The target is the UPF0125 protein F4X98_04180 from Gammaproteobacteria, or possibly one domain of it.

Target sequence: MKIELVHTDADGTRTACVDVPVGTTVADAVAVSRFAGKGAAAFAVYGRPVRHDRILEEGDRVELLSELLVDPKDARRMRAVHQGSGKETPMKRGAK

Starting nanobody binder, numbered sequentially along the chain: QVQLVESGGGLVQAGGSLRLSCAASGFTVSKHSLHWYRQAPGKEREWVAAIFRVGNMLHYADSVKGRFTISRDNAKNTVYLQMNSLKPEDTAVYYCNVLFLLTDYSIAFYWGQGTQVTVSS

Every structure and every change in binding described here is a computed prediction, not a measurement.

## Step 1: Ser33Gly and Leu99Met

Is a binder with Ser33Gly and Leu99Met better, worse or the same as the starting design, our first template?

Prediction: Far worse. In the template, Ser33 in CDR1 hydrogen-bonds to target Asp28, and Leu99 in CDR3 rests against the target's helical Ala27, Asp28 and Ala31. The variant cannot be placed reliably on the target. Losing the serine hydroxyl may matter, but the two mutations are not separated. Neither is kept.

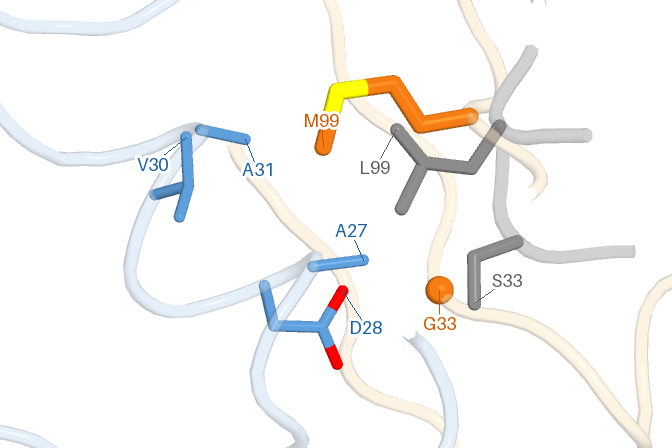
Ser33Gly and Leu99Met, with old side chains in gray, new ones in orange, and target Ala27, Asp28 and Ala31 in blue. Dashes in these pictures mark polar contacts in a single prediction; the text follows the consensus of the predictions, so the two can differ.

## Step 2: Phe52Arg

Suppose Phe52Arg is introduced into the binder. What happens to binding?

Prediction: It probably weakens greatly. Phe52 in CDR2 covers target Pro21, Thr24, Asp28 and Val32, whereas the arginine variant has no dependable binding mode. A flexible, charged side chain seems a poor substitute for a ring on this partly nonpolar patch, even with an aspartate nearby. Phe52 stays.

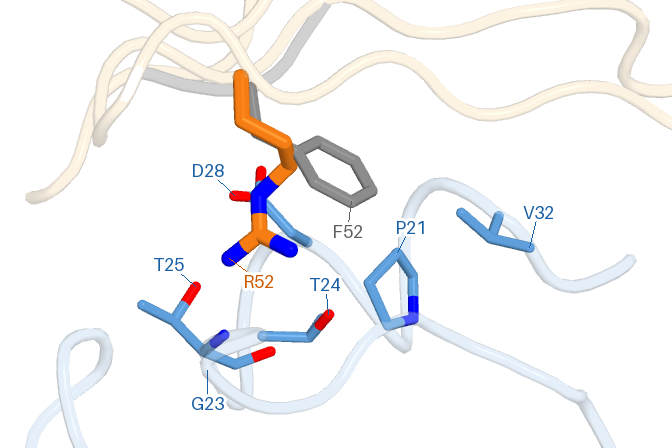
Phe52Arg, laid onto the template's pose, near target Pro21, Thr24, Asp28 and Val32.

## Step 3: Phe52Trp and Met57Thr

Is the variant with Phe52Trp and Met57Thr a stronger binder?

Prediction: No, it is much weaker. The mutations enlarge the ring at 52 and shorten the CDR2 residue that touches target Gly23, and no convincing complex emerges. Tryptophan may be too bulky here, though the threonine could also be responsible. Both are dropped.

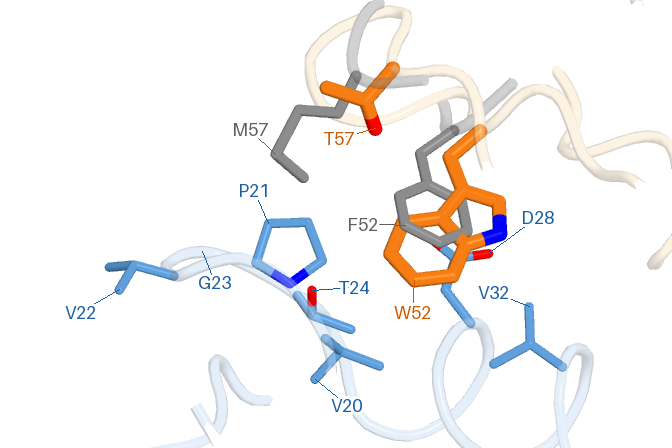
Phe52Trp and Met57Thr beside target Pro21, Gly23, Thr24 and Val32.

## Step 4: Ser33Arg

How does binding shift if the binder takes on Ser33Arg?

Prediction: It likely falls sharply. Arginine might in principle pair with target Asp28, the serine's hydrogen-bond partner, yet the variant's position on the target becomes uncertain. The site plausibly has room only for a small side chain. Ser33 stays.

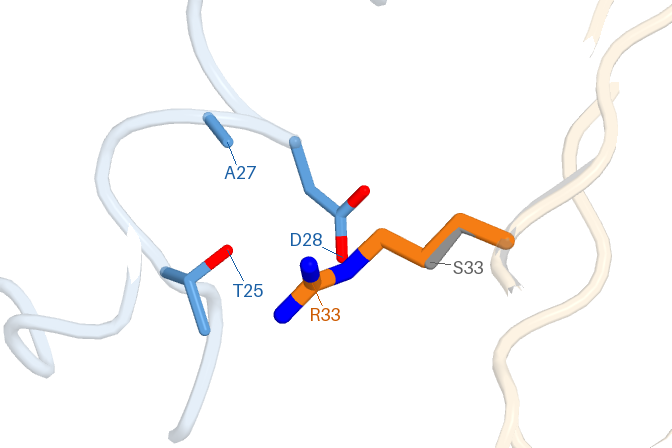
Ser33Arg, laid onto the template's pose, near target Thr25, Ala27 and Asp28.

## Step 5: Val54Arg and Leu101Val

Do Val54Arg and Leu101Val compromise binding?

Prediction: They don't; they strengthen it. Val54 in CDR2 only grazes target Thr25, while the longer arginine hydrogen-bonds to the backbone of target Gly23 and lies against Ile55. In CDR3, residue 101 meets target His52 as either leucine or valine.

Elsewhere, framework Glu44 gains a salt bridge to target Arg34, while the binder's Leu99 and Thr103 lose contacts. The arginine's reach may help, but neither mutation is tested alone. Both enter the template.

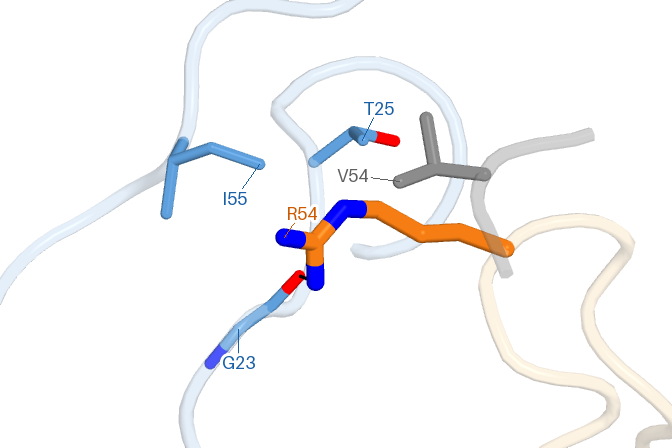
Val54Arg with target Gly23, Thr25 and Ile55.

## Step 6: Ser106Ile

Is the Ser106Ile variant better, worse or the same as the template?

Prediction: Better. Ser106 in CDR3 hardly reaches target Ala41, whereas isoleucine meets Asp74 and Met78, toward the target's C-terminus. Framework Arg45 also gains a hydrogen bond to the backbone of target Ala36. The added nonpolar surface may help in this particular template, though the gain could arise elsewhere. Ile106 is carried forward.

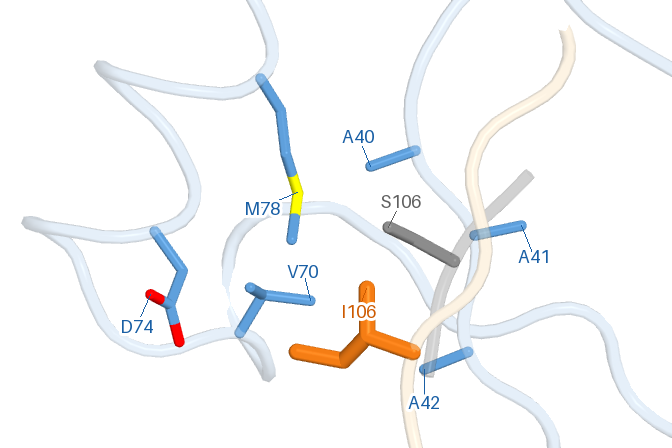
Ser106Ile with target Ala41, Asp74 and Met78.

## Step 7: Phe109Tyr

Suppose the binder receives Phe109Tyr. What happens to binding?

Prediction: It likely improves. Either CDR3 residue lies along the target loop at Ala36, Gly37 and Ala41 and makes a main-chain hydrogen bond with Gly39. Tyrosine trades contact with target Ala31 for Lys38, and binder His35 gains a hydrogen bond to target Asp28. A ring with a polar tip may suit this loop, although no hydrogen bond from the hydroxyl appears. Tyr109 joins the template.

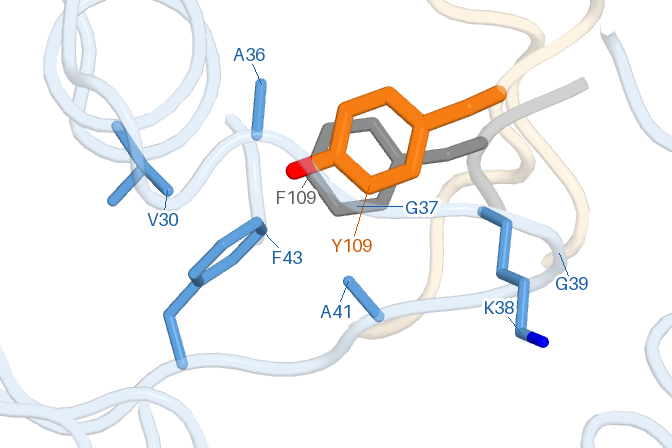
Phe109Tyr against target Ala36, Gly37, Lys38, Gly39 and Ala41.

## Step 8: Ile106Ser

Is the Ile106Ser variant a stronger binder?

Prediction: No, it binds about as well. Restoring serine gives up target Asp74 and Met78 for glancing contact with Ala41, Ala42 and His52, while binder Leu102 picks up target Ala40. The isoleucine's contacts therefore look dispensable now that Tyr109 is present. The template keeps Ile106.

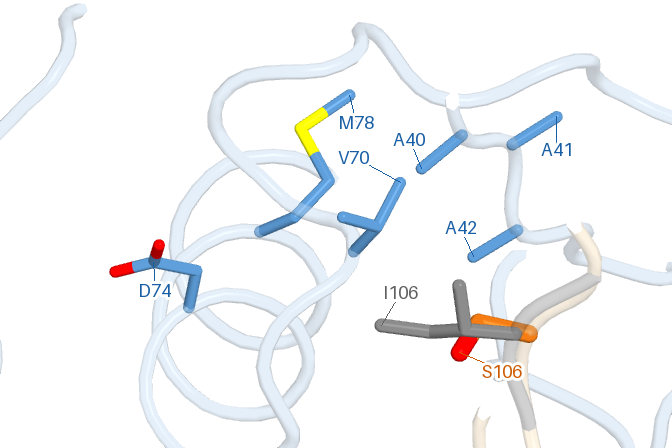
Ile106Ser with target Ala41, Ala42, Asp74 and Met78.

## Step 9: Leu99Gly and Leu102Trp

How does binding shift if the binder takes on Leu99Gly and Leu102Trp?

Prediction: It likely weakens. Glycine loses the leucine's hold on target Ala27, Asp28 and Ala31, and CDR3 residue 102 moves from target Val81 to Met78. The binder repositions, and its His35 and Arg45 lose their hydrogen bonds. A gap over the helix is a reasonable explanation, though the tryptophan may contribute. Neither is kept.

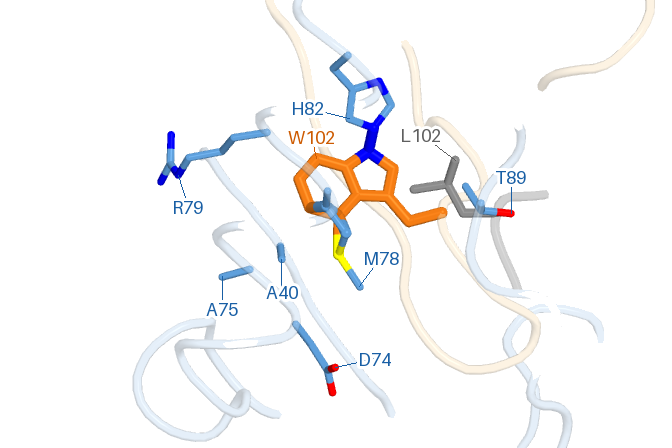
Leu102Trp with target Ala40, Asp74, Met78 and His82.

## Step 10: His32Tyr and Ala108Gln

Do His32Tyr and Ala108Gln in the binder compromise binding?

Prediction: No, they strengthen it. Ala108 in CDR3 touches target Val81, while glutamine settles against target Gly39 and hydrogen-bonds to its backbone, which glycine leaves accessible. Binder Ile106 lets go of target Asp74 and Met78. Residue 32 in CDR1 has no lasting target contact in either form. The new hydrogen bond is the more visible explanation, but an indirect effect of the tyrosine remains possible. Both enter the template.

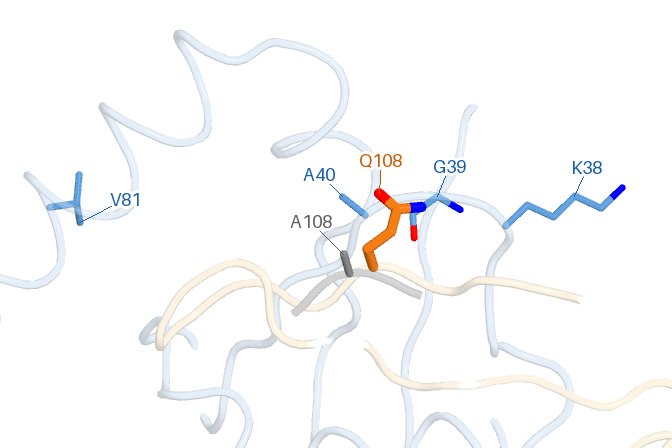
Ala108Gln with target Lys38, Gly39, Ala40 and Val81.

## Step 11: Asp104Ser

Is the Asp104Ser variant better, worse or the same as the template?

Prediction: About the same. Asp104 in CDR3 forms a salt bridge with target Arg51. Serine replaces this with a hydrogen bond and retains the main-chain bond to target His52, so the negative charge seems optional. The template keeps Asp104.

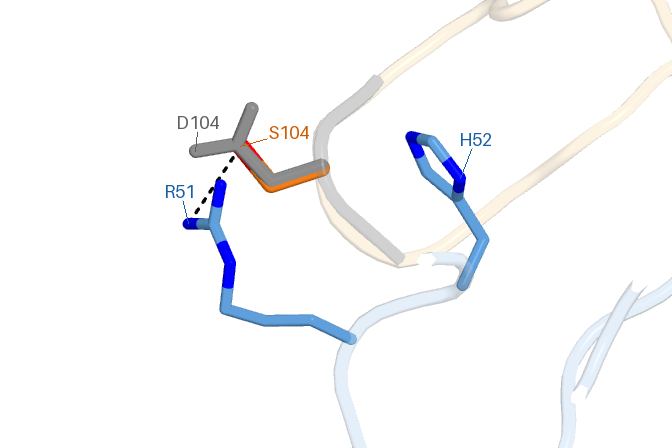
Asp104Ser beside target Arg51 and His52.

## Step 12: Arg54Leu and Gln108Arg

Suppose Arg54Leu and Gln108Arg are introduced. What happens to binding?

Prediction: Probably little change. Leu54 loses the arginine's contacts with target Gly23 and Ile55. Arg108 lies against target Gly39 and Ala40 without the glutamine's hydrogen bond, and binder Ile107 adds contact with target Ala41. Either the lost bonds matter little or the new packing offsets them. The template is unchanged.

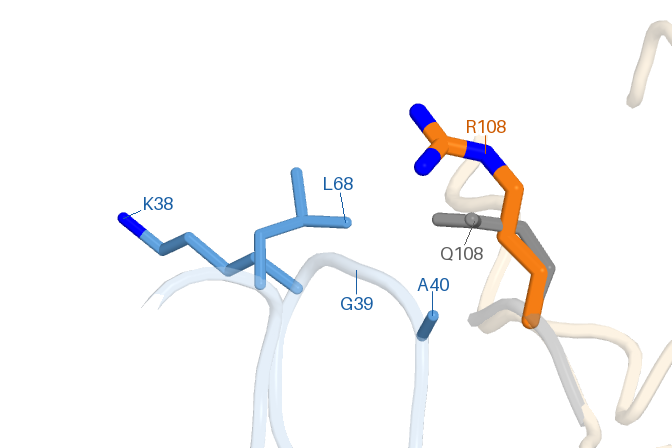
Gln108Arg with target Lys38, Gly39 and Ala40.

## Step 13: Tyr109Gln

Is the Tyr109Gln variant a stronger binder?

Prediction: No, it is weaker. Glutamine preserves the main-chain bond to target Gly39 and still touches Gly37, but loses Ala36, Lys38 and Ala41. Since this mutation comes alone, it suggests that the ring's broad face matters and polarity cannot replace it. Tyr109 stays.

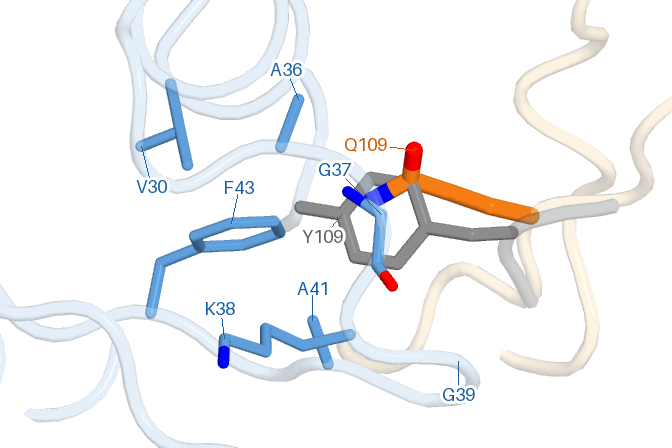
Tyr109Gln against target Ala36, Gly37, Lys38, Gly39 and Ala41.

## Step 14: Arg54Ile and Tyr109Leu

How does binding shift with Arg54Ile and Tyr109Leu?

Prediction: It likely weakens. Ile54 gives up target Gly23 and Ile55 and only brushes Thr25. Leu109 contacts target Ala31 and Ala36, leaving the rest of the loop and the bond to Gly39. Binder His35 also loses its bond to target Asp28. Steps 12 and 13 make the missing ring the likelier cause, without proving it. Both mutations are dropped.

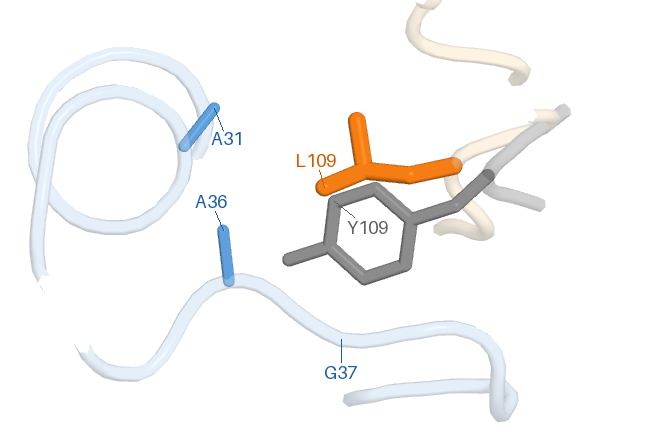
Tyr109Leu, with the template laid onto the new pose, near target Ala31, Ala36 and Gly37.

## Step 15: Tyr105Gly

Does Tyr105Gly compromise binding?

Prediction: Yes, severely. Tyr105 in CDR3 leans on target Val50 and Arg51, whereas glycine merely skims target Ala41. The binder moves, and its His35, Phe52 and His59 all lose contacts. The tyrosine probably braces CDR3 against the target, and glycine both removes that support and makes the backbone more flexible. Tyr105 stays.

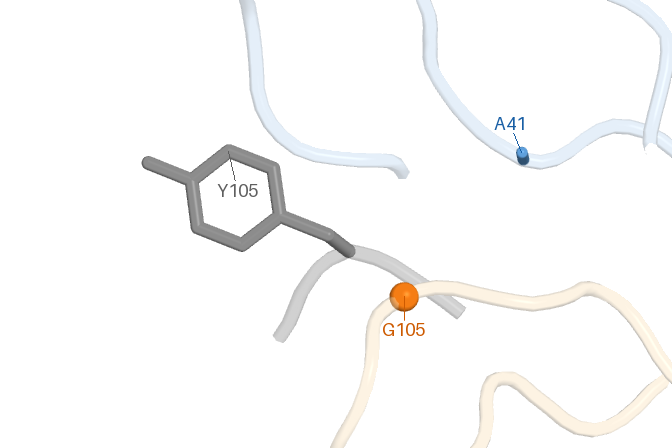
Tyr105Gly, with the template laid onto the new pose, near target Ala41.

## Step 16: His35Met

Is the His35Met variant better, worse or the same as the template?

Prediction: Much the same. His35 in CDR1 hydrogen-bonds to target Asp28 and touches Ala31. Methionine lacks that bond but spreads over target Asp28, Ala31 and Val32, so nonpolar contact with the helix appears to compensate. The template keeps His35.

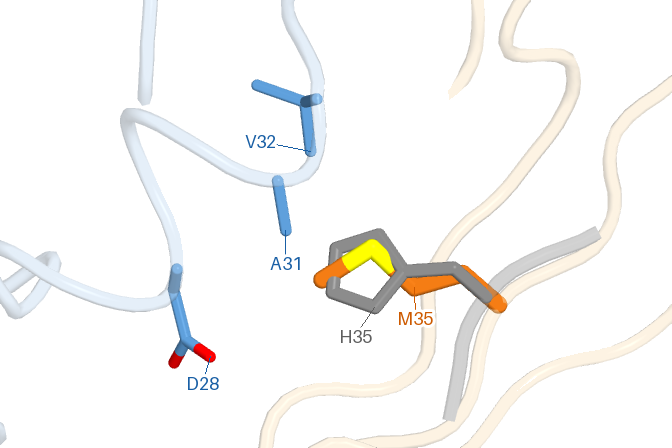
His35Met, with the template laid onto the new pose, near target Asp28, Ala31 and Val32.

## Step 17: His35Arg and Met57Gln

Suppose the binder receives His35Arg and Met57Gln. What happens to binding?

Prediction: It probably weakens a great deal. His35 sits directly on the target helix, while Met57 lies only loosely beside target Pro21 through Thr24. The variant yields no trustworthy arrangement to inspect. A long, charged arginine may not fit where histidine and methionine do, but the glutamine cannot be ruled out. Neither is kept.

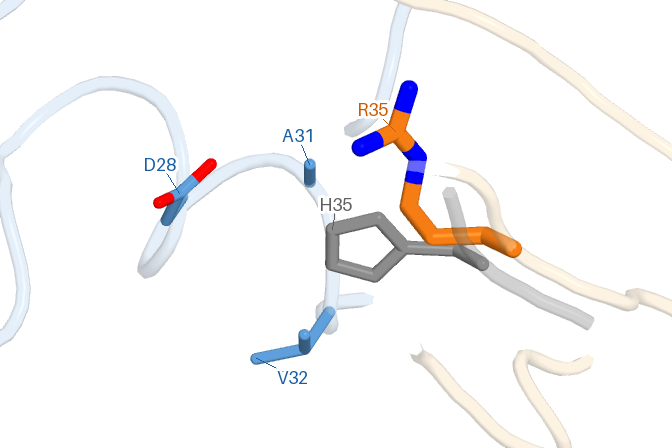
His35Arg with target Asp28, Ala31 and Val32.

## Step 18: Leu99Met and Ile106Met

Is the variant with Leu99Met and Ile106Met a stronger binder?

Prediction: No, it is weaker. Met99 touches target Ala27, Asp28 and Ala31 just as leucine does, and Met106 reaches target Ala40 and Met78, where isoleucine only grazes Ala40 and Ala41. Binder Phe52 loses target Thr24, but overall the contacts do not explain the result. The template is unchanged.

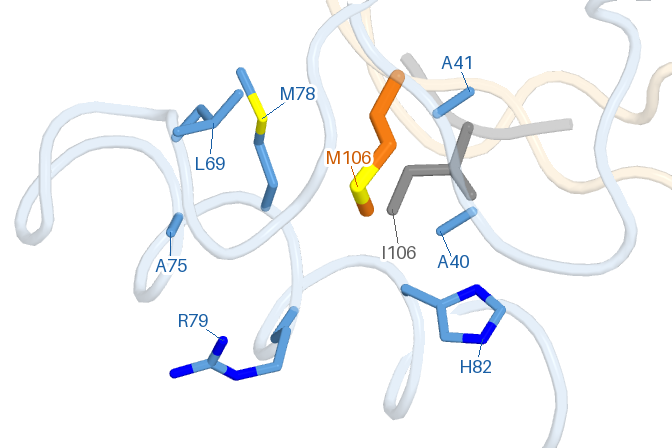
Ile106Met with target Ala40, Ala41 and Met78.

## What the predictions favor

The best design is the template from step 10, carrying His32Tyr, Val54Arg, Leu101Val, Ser106Ile, Ala108Gln and Phe109Tyr. It is predicted to bind far better than the starting design, and its interface is modelled with confidence.

Final sequence: QVQLVESGGGLVQAGGSLRLSCAASGFTVSKYSLHWYRQAPGKEREWVAAIFRRGNMLHYADSVKGRFTISRDNAKNTVYLQMNSLKPEDTAVYYCNVLFVLTDYIIQYYWGQGTQVTVSS

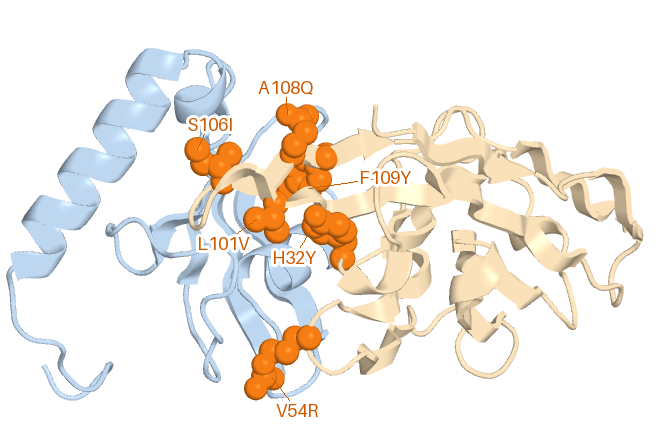
The final complex, with the target in pale blue, the binder in pale orange and side chains that differ from the start as orange spheres.

Around the target helix from Ala27 to Val32, the predictions favor a close fit from the binder: a small hydrogen-bonding serine at 33, phenylalanine at 52, leucine at 99, and histidine or methionine at 35. The evidence for Leu99 comes only from paired mutations. The binder's Tyr37, Trp47 and His59 also contact this helix but are never varied.

On the target's loops, the predictions favor aromatic side chains in CDR3, with Tyr105 against target Val50 and Arg51, and Tyr109 along target Ala36 to Ala41. Binder Arg54 and Gln108 add hydrogen bonds to the target backbone, though they can be replaced together at little predicted cost. Binder positions 104 and 106 can each accept serine.

The changes to avoid, by these predictions, are removing the rings at 52, 105 or 109 and placing arginine at 33, 52 or probably 35, however inviting the charge of target Asp28 looks.